# Side-chain swaps in a minibinder against an Fe-S oxidoreductase

The starting design is a 93-residue minibinder that rests two helices and their connecting loop against an Fe-S oxidoreductase. Every structure, gain, loss and unchanged result described here is a computational estimate, not a measurement.

Target sequence: MGLFVTCLANMMRPSVAFAAAKLLTAAGCRVEVPERQVCCGQPALNSGARGEARSIAKQVIEAFEDHQHVVGPSGSCMATLRHAYPTLFADDPVWGPRAQRLAARSWELTSFLTEVVGMTDVPAHLAATVTYHDSCSGLRELGVKRQPRELLRSVEGLRLAEIKDAEVCCGFGGAFCIKYPEISGKMADDKIGCIEASGAEVLLGGDLGCLLHLAGRLKRRGSPVRVYHVAEVLAGMADAPGIGDPGAA

Starting design: SPSLEEIKKLAKLFARTYADYSFMDEDSQELLGQALLDRLKVDTTGIVKFEYREEPNETTYIYEYKDGTKSIIIIRGNILYLLINGKWYEIEL

Folding the sequences together gives this model.
């Protein structure tokens, strides 16, 4: 199977990719990381740069064409592969079928582990109260909600504290931040308020874009809440510095 | 410390990531630039101030340390300028 690393993970948080690879290997998968892979092109799509988005998508399609499954630790990136790529090439007789075949093989990490592999338990430990942020793309486009929570329940010592606004968008989403910066900032601030009020010691999620947005505001407020990608906790890698902490990358 | 080849590779990756995520707010940009410094093995624990400037053809990240020294990232056109550990690098993107 092919691992889709994502550009944000590659640049700012390589441990997310290593955590994903560890989980997939433990699930019995032969993990390959194509060196030719690029980002999913979501920023280009969201800004209306369709020519750039098509060029990026062709590179992704070619890089992963020979893998039975394509798995990524990002709801937003995998939603782009599943839904945006087929639409982008709907009128193309060569790339349309290729985009459709990629889409059919593309999975968000926790959905793949639970629904394709049938994983129920991870040999991980984290003695902390955590909360989970549901990304807009992961939740609304891919239906990711139960899958990460089922795996987290198996983590020894972990207490999951659901917040009132877990499903409310963090305000991150590419063009959304450009078009509605005051609304984007308010949504993040409101989410942070709920997180702080919950007593959670750790914030988790499956989308680095949302986590970066929230972590930046938590740092500005001086909050002690640590931020990790859900894969890092599931892989037993939450002893490293959190997102936004010195030495995090 | 990283080789010149590693510095060039990471600088190019950073510039591409910035181009895709330039819409991010200043708090997020601070963490993105810090990630580059961390990847370059710069000790970021002493940072006490951050300044971000975005102009039509130039974006600047400035990290000031407790001892008054600085790390600086500048993207200007197709060139990235980088000040780390007292040394300037110029990377053609």
């Amino acid at each position: 199977m092919g691992l889709f690393v994502t550009c944000l993970a590659n640049m700012m948080r390589p441990s997310v990719a290593f955590a994903a690879a560890k989980l997939l290997t433990a699930a019995g998968c032969r993990v390959e990381v194509p060196e030719r892979q690029v980002c999913c092109g979501q920023p280009a799509l969201n800004s209306g740069a369709r020519g750039e988005a098509r060029s990026i998508a062709k590179q992704v399609i070619e890089a992963f064409e020979d893998h039975q499954h394509v798995v990524g630790p990002s709801g937003s990136c995998m939603a782009t592969l599943r839904h945006a790529y087929p639409t982008l090439f709907a009128d193309d007789p060569v790339w349309g079928p290729r985009a459709q075949r990629l889409a059919a093989r593309s999975w968000e990490l926790t959905s793949f582990l639970t629904e394709v592999v049938g994983m129920t338990d991870v040999p991980a430990h984290l003695a902390a109260t955590v909360t989970y942020h549901d990304s807009c793309s992961g939740l609304r486009e891919l239906g990711v909600k139960r899958q990460p929570r089922e795996l987290l329940r198996s983590v020894e010592g972990l207490r999951l504290a659901e917040i009132k606004d877990a499903e409310v968008c963090c305000g991150f989403g590419g063009a959304f931040c450009i078009k509605y910066p005051e609304i984007s900032g308010k949504m993040a601030d409101d989410k942070i308020g709920c997180i702080e009020a919950s007593g959670a010691e750790v914030l988790l999620g499956g989308d680095l874009g949302c986590l970066l947005h929230l972590a930046g505001r938590l740092k500005r407020r001086g909050s002690p809440v640590r931020v990790y990608h859900v894969a890092e906790v599931l892989a037993g890698m939450a002893d490293a510095p959190g997102i936004g902490d010195p030495g995090a990358a | 410390s990283p080789s010149l080849e590693e510095i060039k590779k990471l600088a190019k990756l950073f510039a591409r990531t910035y181009a895709d995520y330039s819409f991010m707010d200043e708090d997020s940009q601070e963490l993105l630039g810090q990630a580059l410094l961390d990847r370059l093995k710069v000790d970021t624990t002493g940072i006490v101030k951050f300044e971000y400037r975005e102009e039509p053809n130039e974006t600047t990240y400035i990290y000031e340390y407790k001892d008054g020294t600085k790390s600086i990232i500048i993207i200007r056109g197709n060139i990235l300028y980088l000040l780390i550990n007292g040394k300037w690098y110029e990377i053609e993107l």

Binder helix 1 covers target M11 and P43, while the loop meets target F172 and R217. Helix 2 pairs acidic residues with target K219 and R220, then runs alongside the target's tail, G244 to A249. Each candidate is compared with the parent sequence, the best design so far.

## Candidate 1: D to F at position 20, F to V at position 23

The modelled interface deteriorates. Binder F20 removes a negative charge near target E52 and reaches C39 and I56, but V23 loses the old ring's contacts with target F172 and C177. That loss may outweigh the gain, though the swaps are not tested separately.

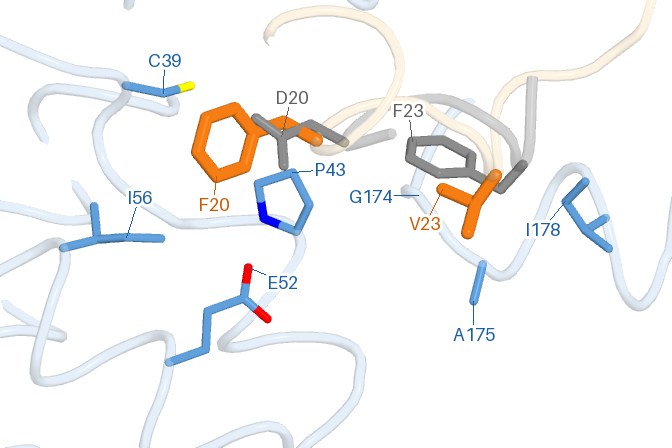
D to F at position 20 and F to V at position 23 near target P43, E52 and I178, with old side chains gray, new ones orange and target residues blue. Only one of the repeated predictions is pictured each time, with dashes for its possible hydrogen bonds; some don't hold up in repeat predictions, and the text doesn't count them.

## Candidate 2: D to I at position 38, T to W at position 45

Computed binding goes down sharply. In the parent sequence, D38 hydrogen-bonds to the backbone of target G247 and A248, and loop residue T45 touches target P246. The candidate cannot be placed reliably. Isoleucine's side chain cannot make those bonds, and tryptophan may crowd the tail.

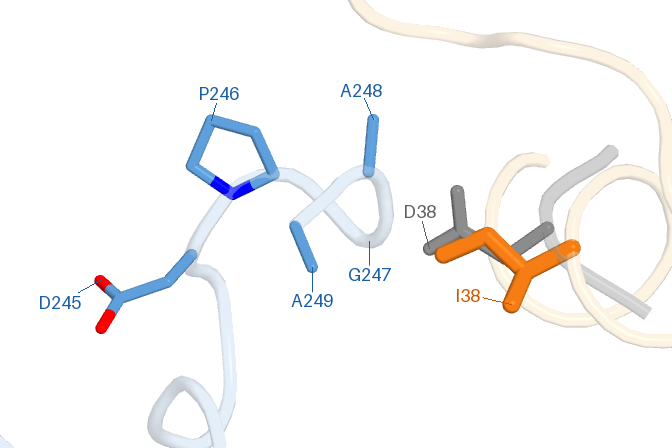
D to I at position 38 beside target D245 to A249.

## Candidate 3: A to V at position 35

This candidate is far inferior by the score. Binder A35, in helix 2, lies against target M12, and valine leaves no dependable binding arrangement. The spot probably has room for a methyl group but not a branched side chain.

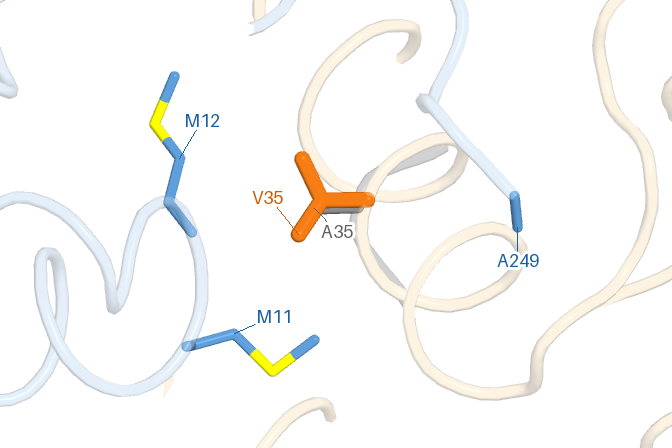
A to V at position 35 near target M11, M12 and A249.

## Candidate 4: L to V at position 31, T to I at position 44

The modelled interface deteriorates greatly. Binder L31 spans target L212, A215, G216 and G244, whereas T44 only grazes the tail. Valine's shorter reach is a plausible cause, but the candidate's placement is uncertain and either swap could contribute.

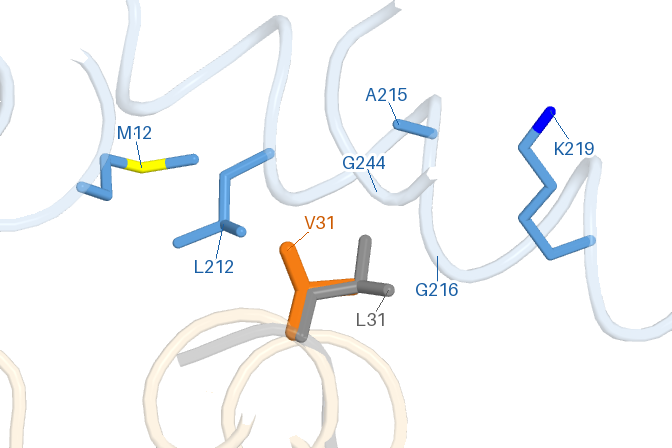
L to V at position 31 among target L212, A215, G216 and G244.

## Candidate 5: E to K at position 26, S to D at position 28

Computed binding goes up. Early in helix 2, binder S28 touches target L212; D28 instead hydrogen-bonds to target H213, a suitable partner for a carboxylate. Position 26 has no lasting target contact either way, so the new bond is the likelier, though unproven, explanation. Binder L32 also gains target M12, while some packing by D20, M24 and D27 is lost. Both swaps enter the parent sequence.

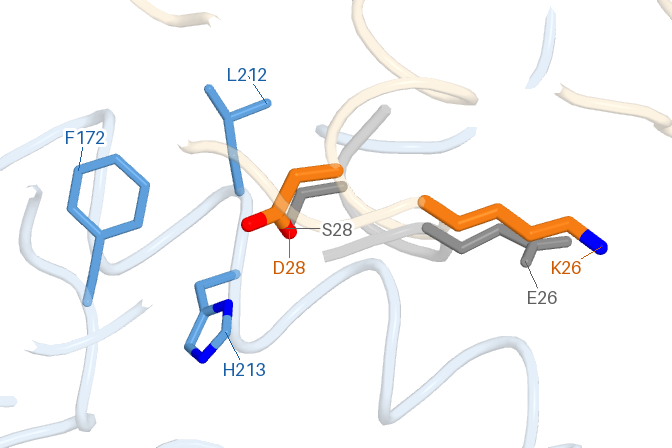
E to K at position 26 and S to D at position 28, with target F172, L212 and H213.

## Candidate 6: L to V at position 13

Computed binding is essentially unchanged. In helix 1, V13 keeps leucine's contact with target M11 but drops N10, suggesting that the latter matters little here. The parent sequence keeps L13.

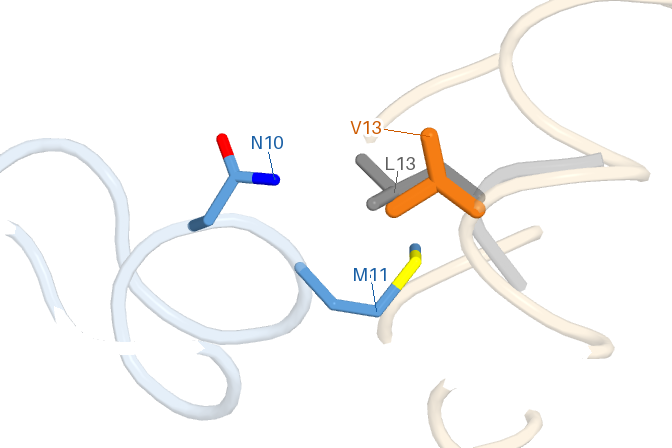
L to V at position 13 beside target N10 and M11.

## Candidate 7: L to R at position 10, F to A at position 23

By the score, this pair is markedly inferior. Binder F23 nestles among target P43, F172 to G174, C177 and I178, a surface alanine is too small to cover. Arginine adds a charge where L10 brushes target M11. No trustworthy pose emerges, so lost ring packing is only an inferred cause.

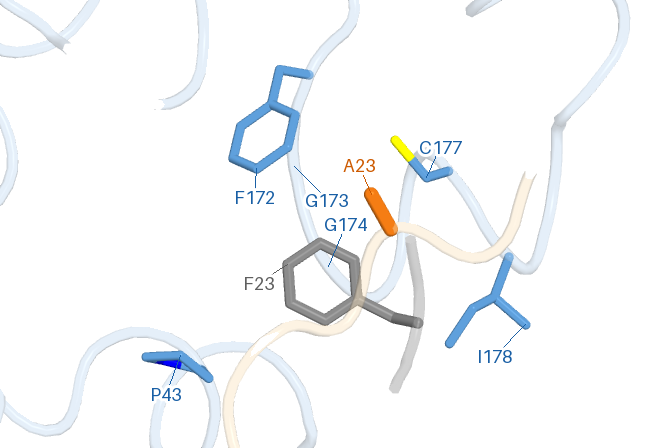
F to A at position 23, overlaid on the parent sequence's pose, near target P43, F172 and I178.

## Candidate 8: D to K at position 27

Computed binding goes down. Binder D27 in helix 2 forms a salt bridge with target R220. Lysine still touches that arginine, but probably replaces attraction with repulsion.

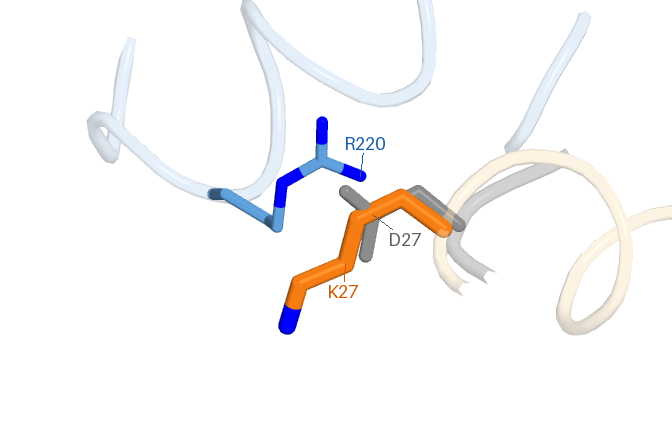
D to K at position 27 beside target R220.

## Candidate 9: A to V at position 19, D to A at position 38

The modelled interface deteriorates severely. Binder V19 gains only a glancing contact with target E52, while A38 loses aspartate's hydrogen bonds to the tail. Binder L31, Q34 and R39 also lose tail contacts, suggesting that D38 holds this segment in place for its neighbours.

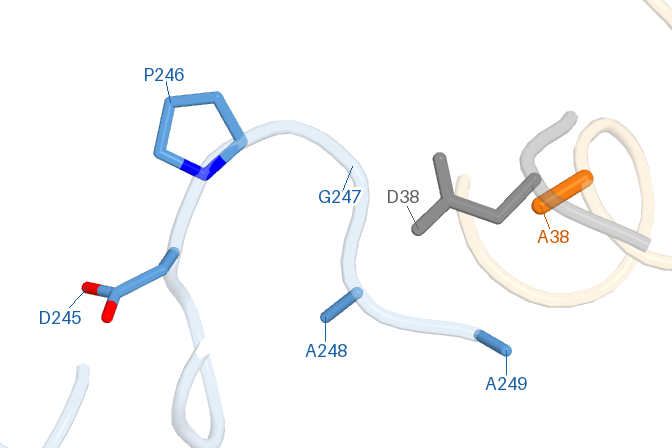
D to A at position 38 alongside target D245 to A249.

## Candidate 10: T to V at position 17, D to L at position 20

The modelled interface improves. In helix 1, V17 retains target M11 and adds C7. Binder L20 settles against target C39 and P43 and removes the acid near E52. Nonpolar side chains appear to suit this patch, although neither swap can take sole credit. Both are carried forward.

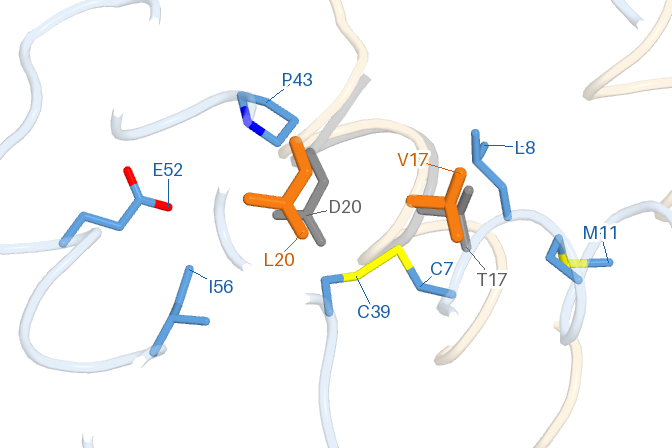
T to V at position 17 and D to L at position 20 near target C7, M11, C39, P43 and E52.

## Candidate 11: D to T at position 25, R to L at position 39

Computed binding goes down steeply. Binder loop residue D25 forms a salt bridge with target R217, and R39 hydrogen-bonds to the backbone of target N10 and M11. The replacements lack the chemistry for these links, which may explain why no convincing complex is predicted.

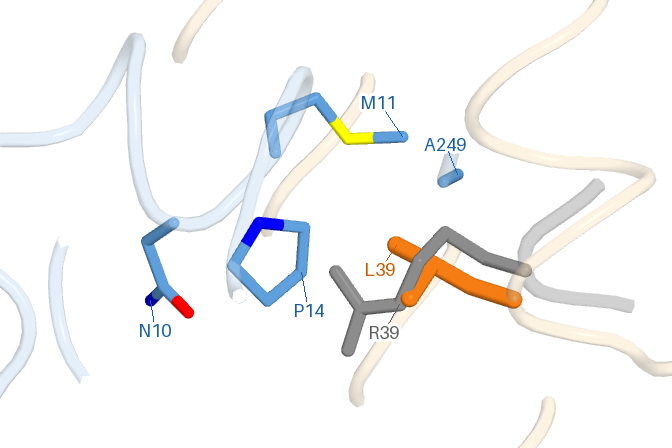
R to L at position 39 near target N10, M11, P14 and A249.

## Candidate 12: Y to K at position 18

This candidate is superior by the score. Neither side chain at this helix 1 position makes sustained contact with the target. Binder D27 regains packing against target R220 that lapses in candidate 10, but the contacts offer no clear explanation. K18 joins the parent sequence.

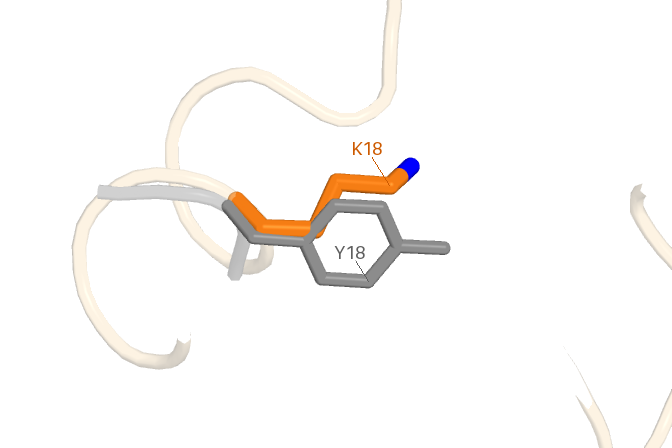
Y to K at position 18, with no target residue near enough to draw.

## Candidate 13: L to R at position 13, R to Q at position 39

The modelled interface holds about level. Binder R13 touches target N10 and M11 as leucine does. Q39 gives up packing against target M11 and P14 but preserves the backbone hydrogen bonds, so a neutral donor seems adequate. Neither swap is kept.

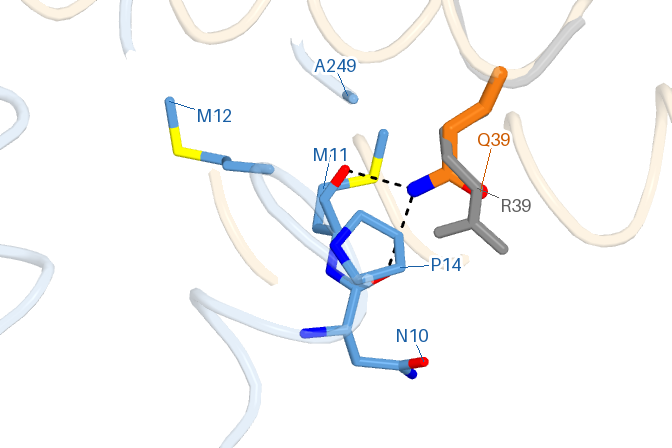
R to Q at position 39 near target N10, M11, P14 and A249.

## Candidate 14: D to V at position 38

The swap is inferior by the score. Binder V38 still touches target G247 and A249, but aspartate's hydrogen bonds disappear, and L31, Q34 and R39 again lose tail contacts. Packing alone apparently cannot replace those bonds.

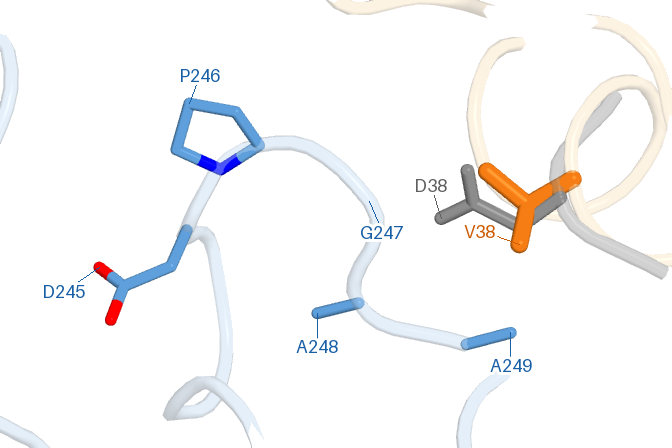
D to V at position 38 against target D245 to A249.

## The resulting design

Candidate 12 is the overall best, far superior to the start by the score. It carries V17, K18, L20, K26 and D28.

Final sequence: SPSLEEIKKLAKLFARVKALYSFMDKDDQELLGQALLDRLKVDTTGIVKFEYREEPNETTYIYEYKDGTKSIIIIRGNILYLLINGKWYEIEL

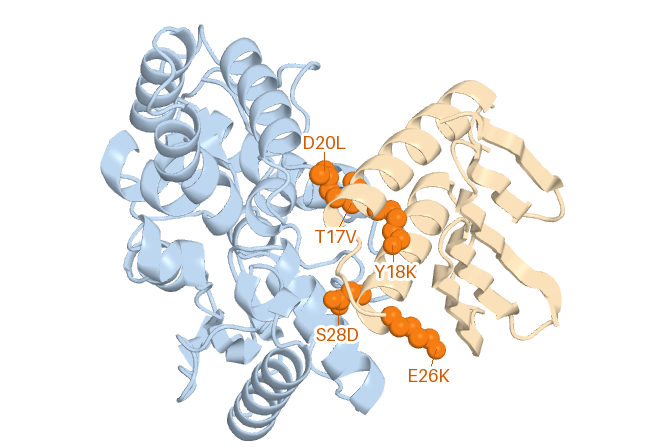
The final complex, with the target pale blue, the binder pale orange and changed side chains as orange spheres.

The predictions favor a nonpolar helix 1 face, with V17, L20 and Y21 against target C7, M11, C39 and P43, followed by an aromatic F23 beside target F172. They favor acids at binder positions 25, 27 and 28, facing target R217, R220 and H213 respectively. Further along helix 2, they favor leucine at 31, a small alanine at 35, aspartate at 38 for the tail's backbone, and a hydrogen-bond donor at 39. Position 13 is tolerant, and lysine is preferred to tyrosine at 18 for unclear reasons.

Single swaps argue against a positive charge at 27, added bulk at 35 and a nonpolar residue at 38. Paired swaps suggest, less firmly, avoiding smaller residues at 23 or 31 and the loss of polar links at 25 and 39.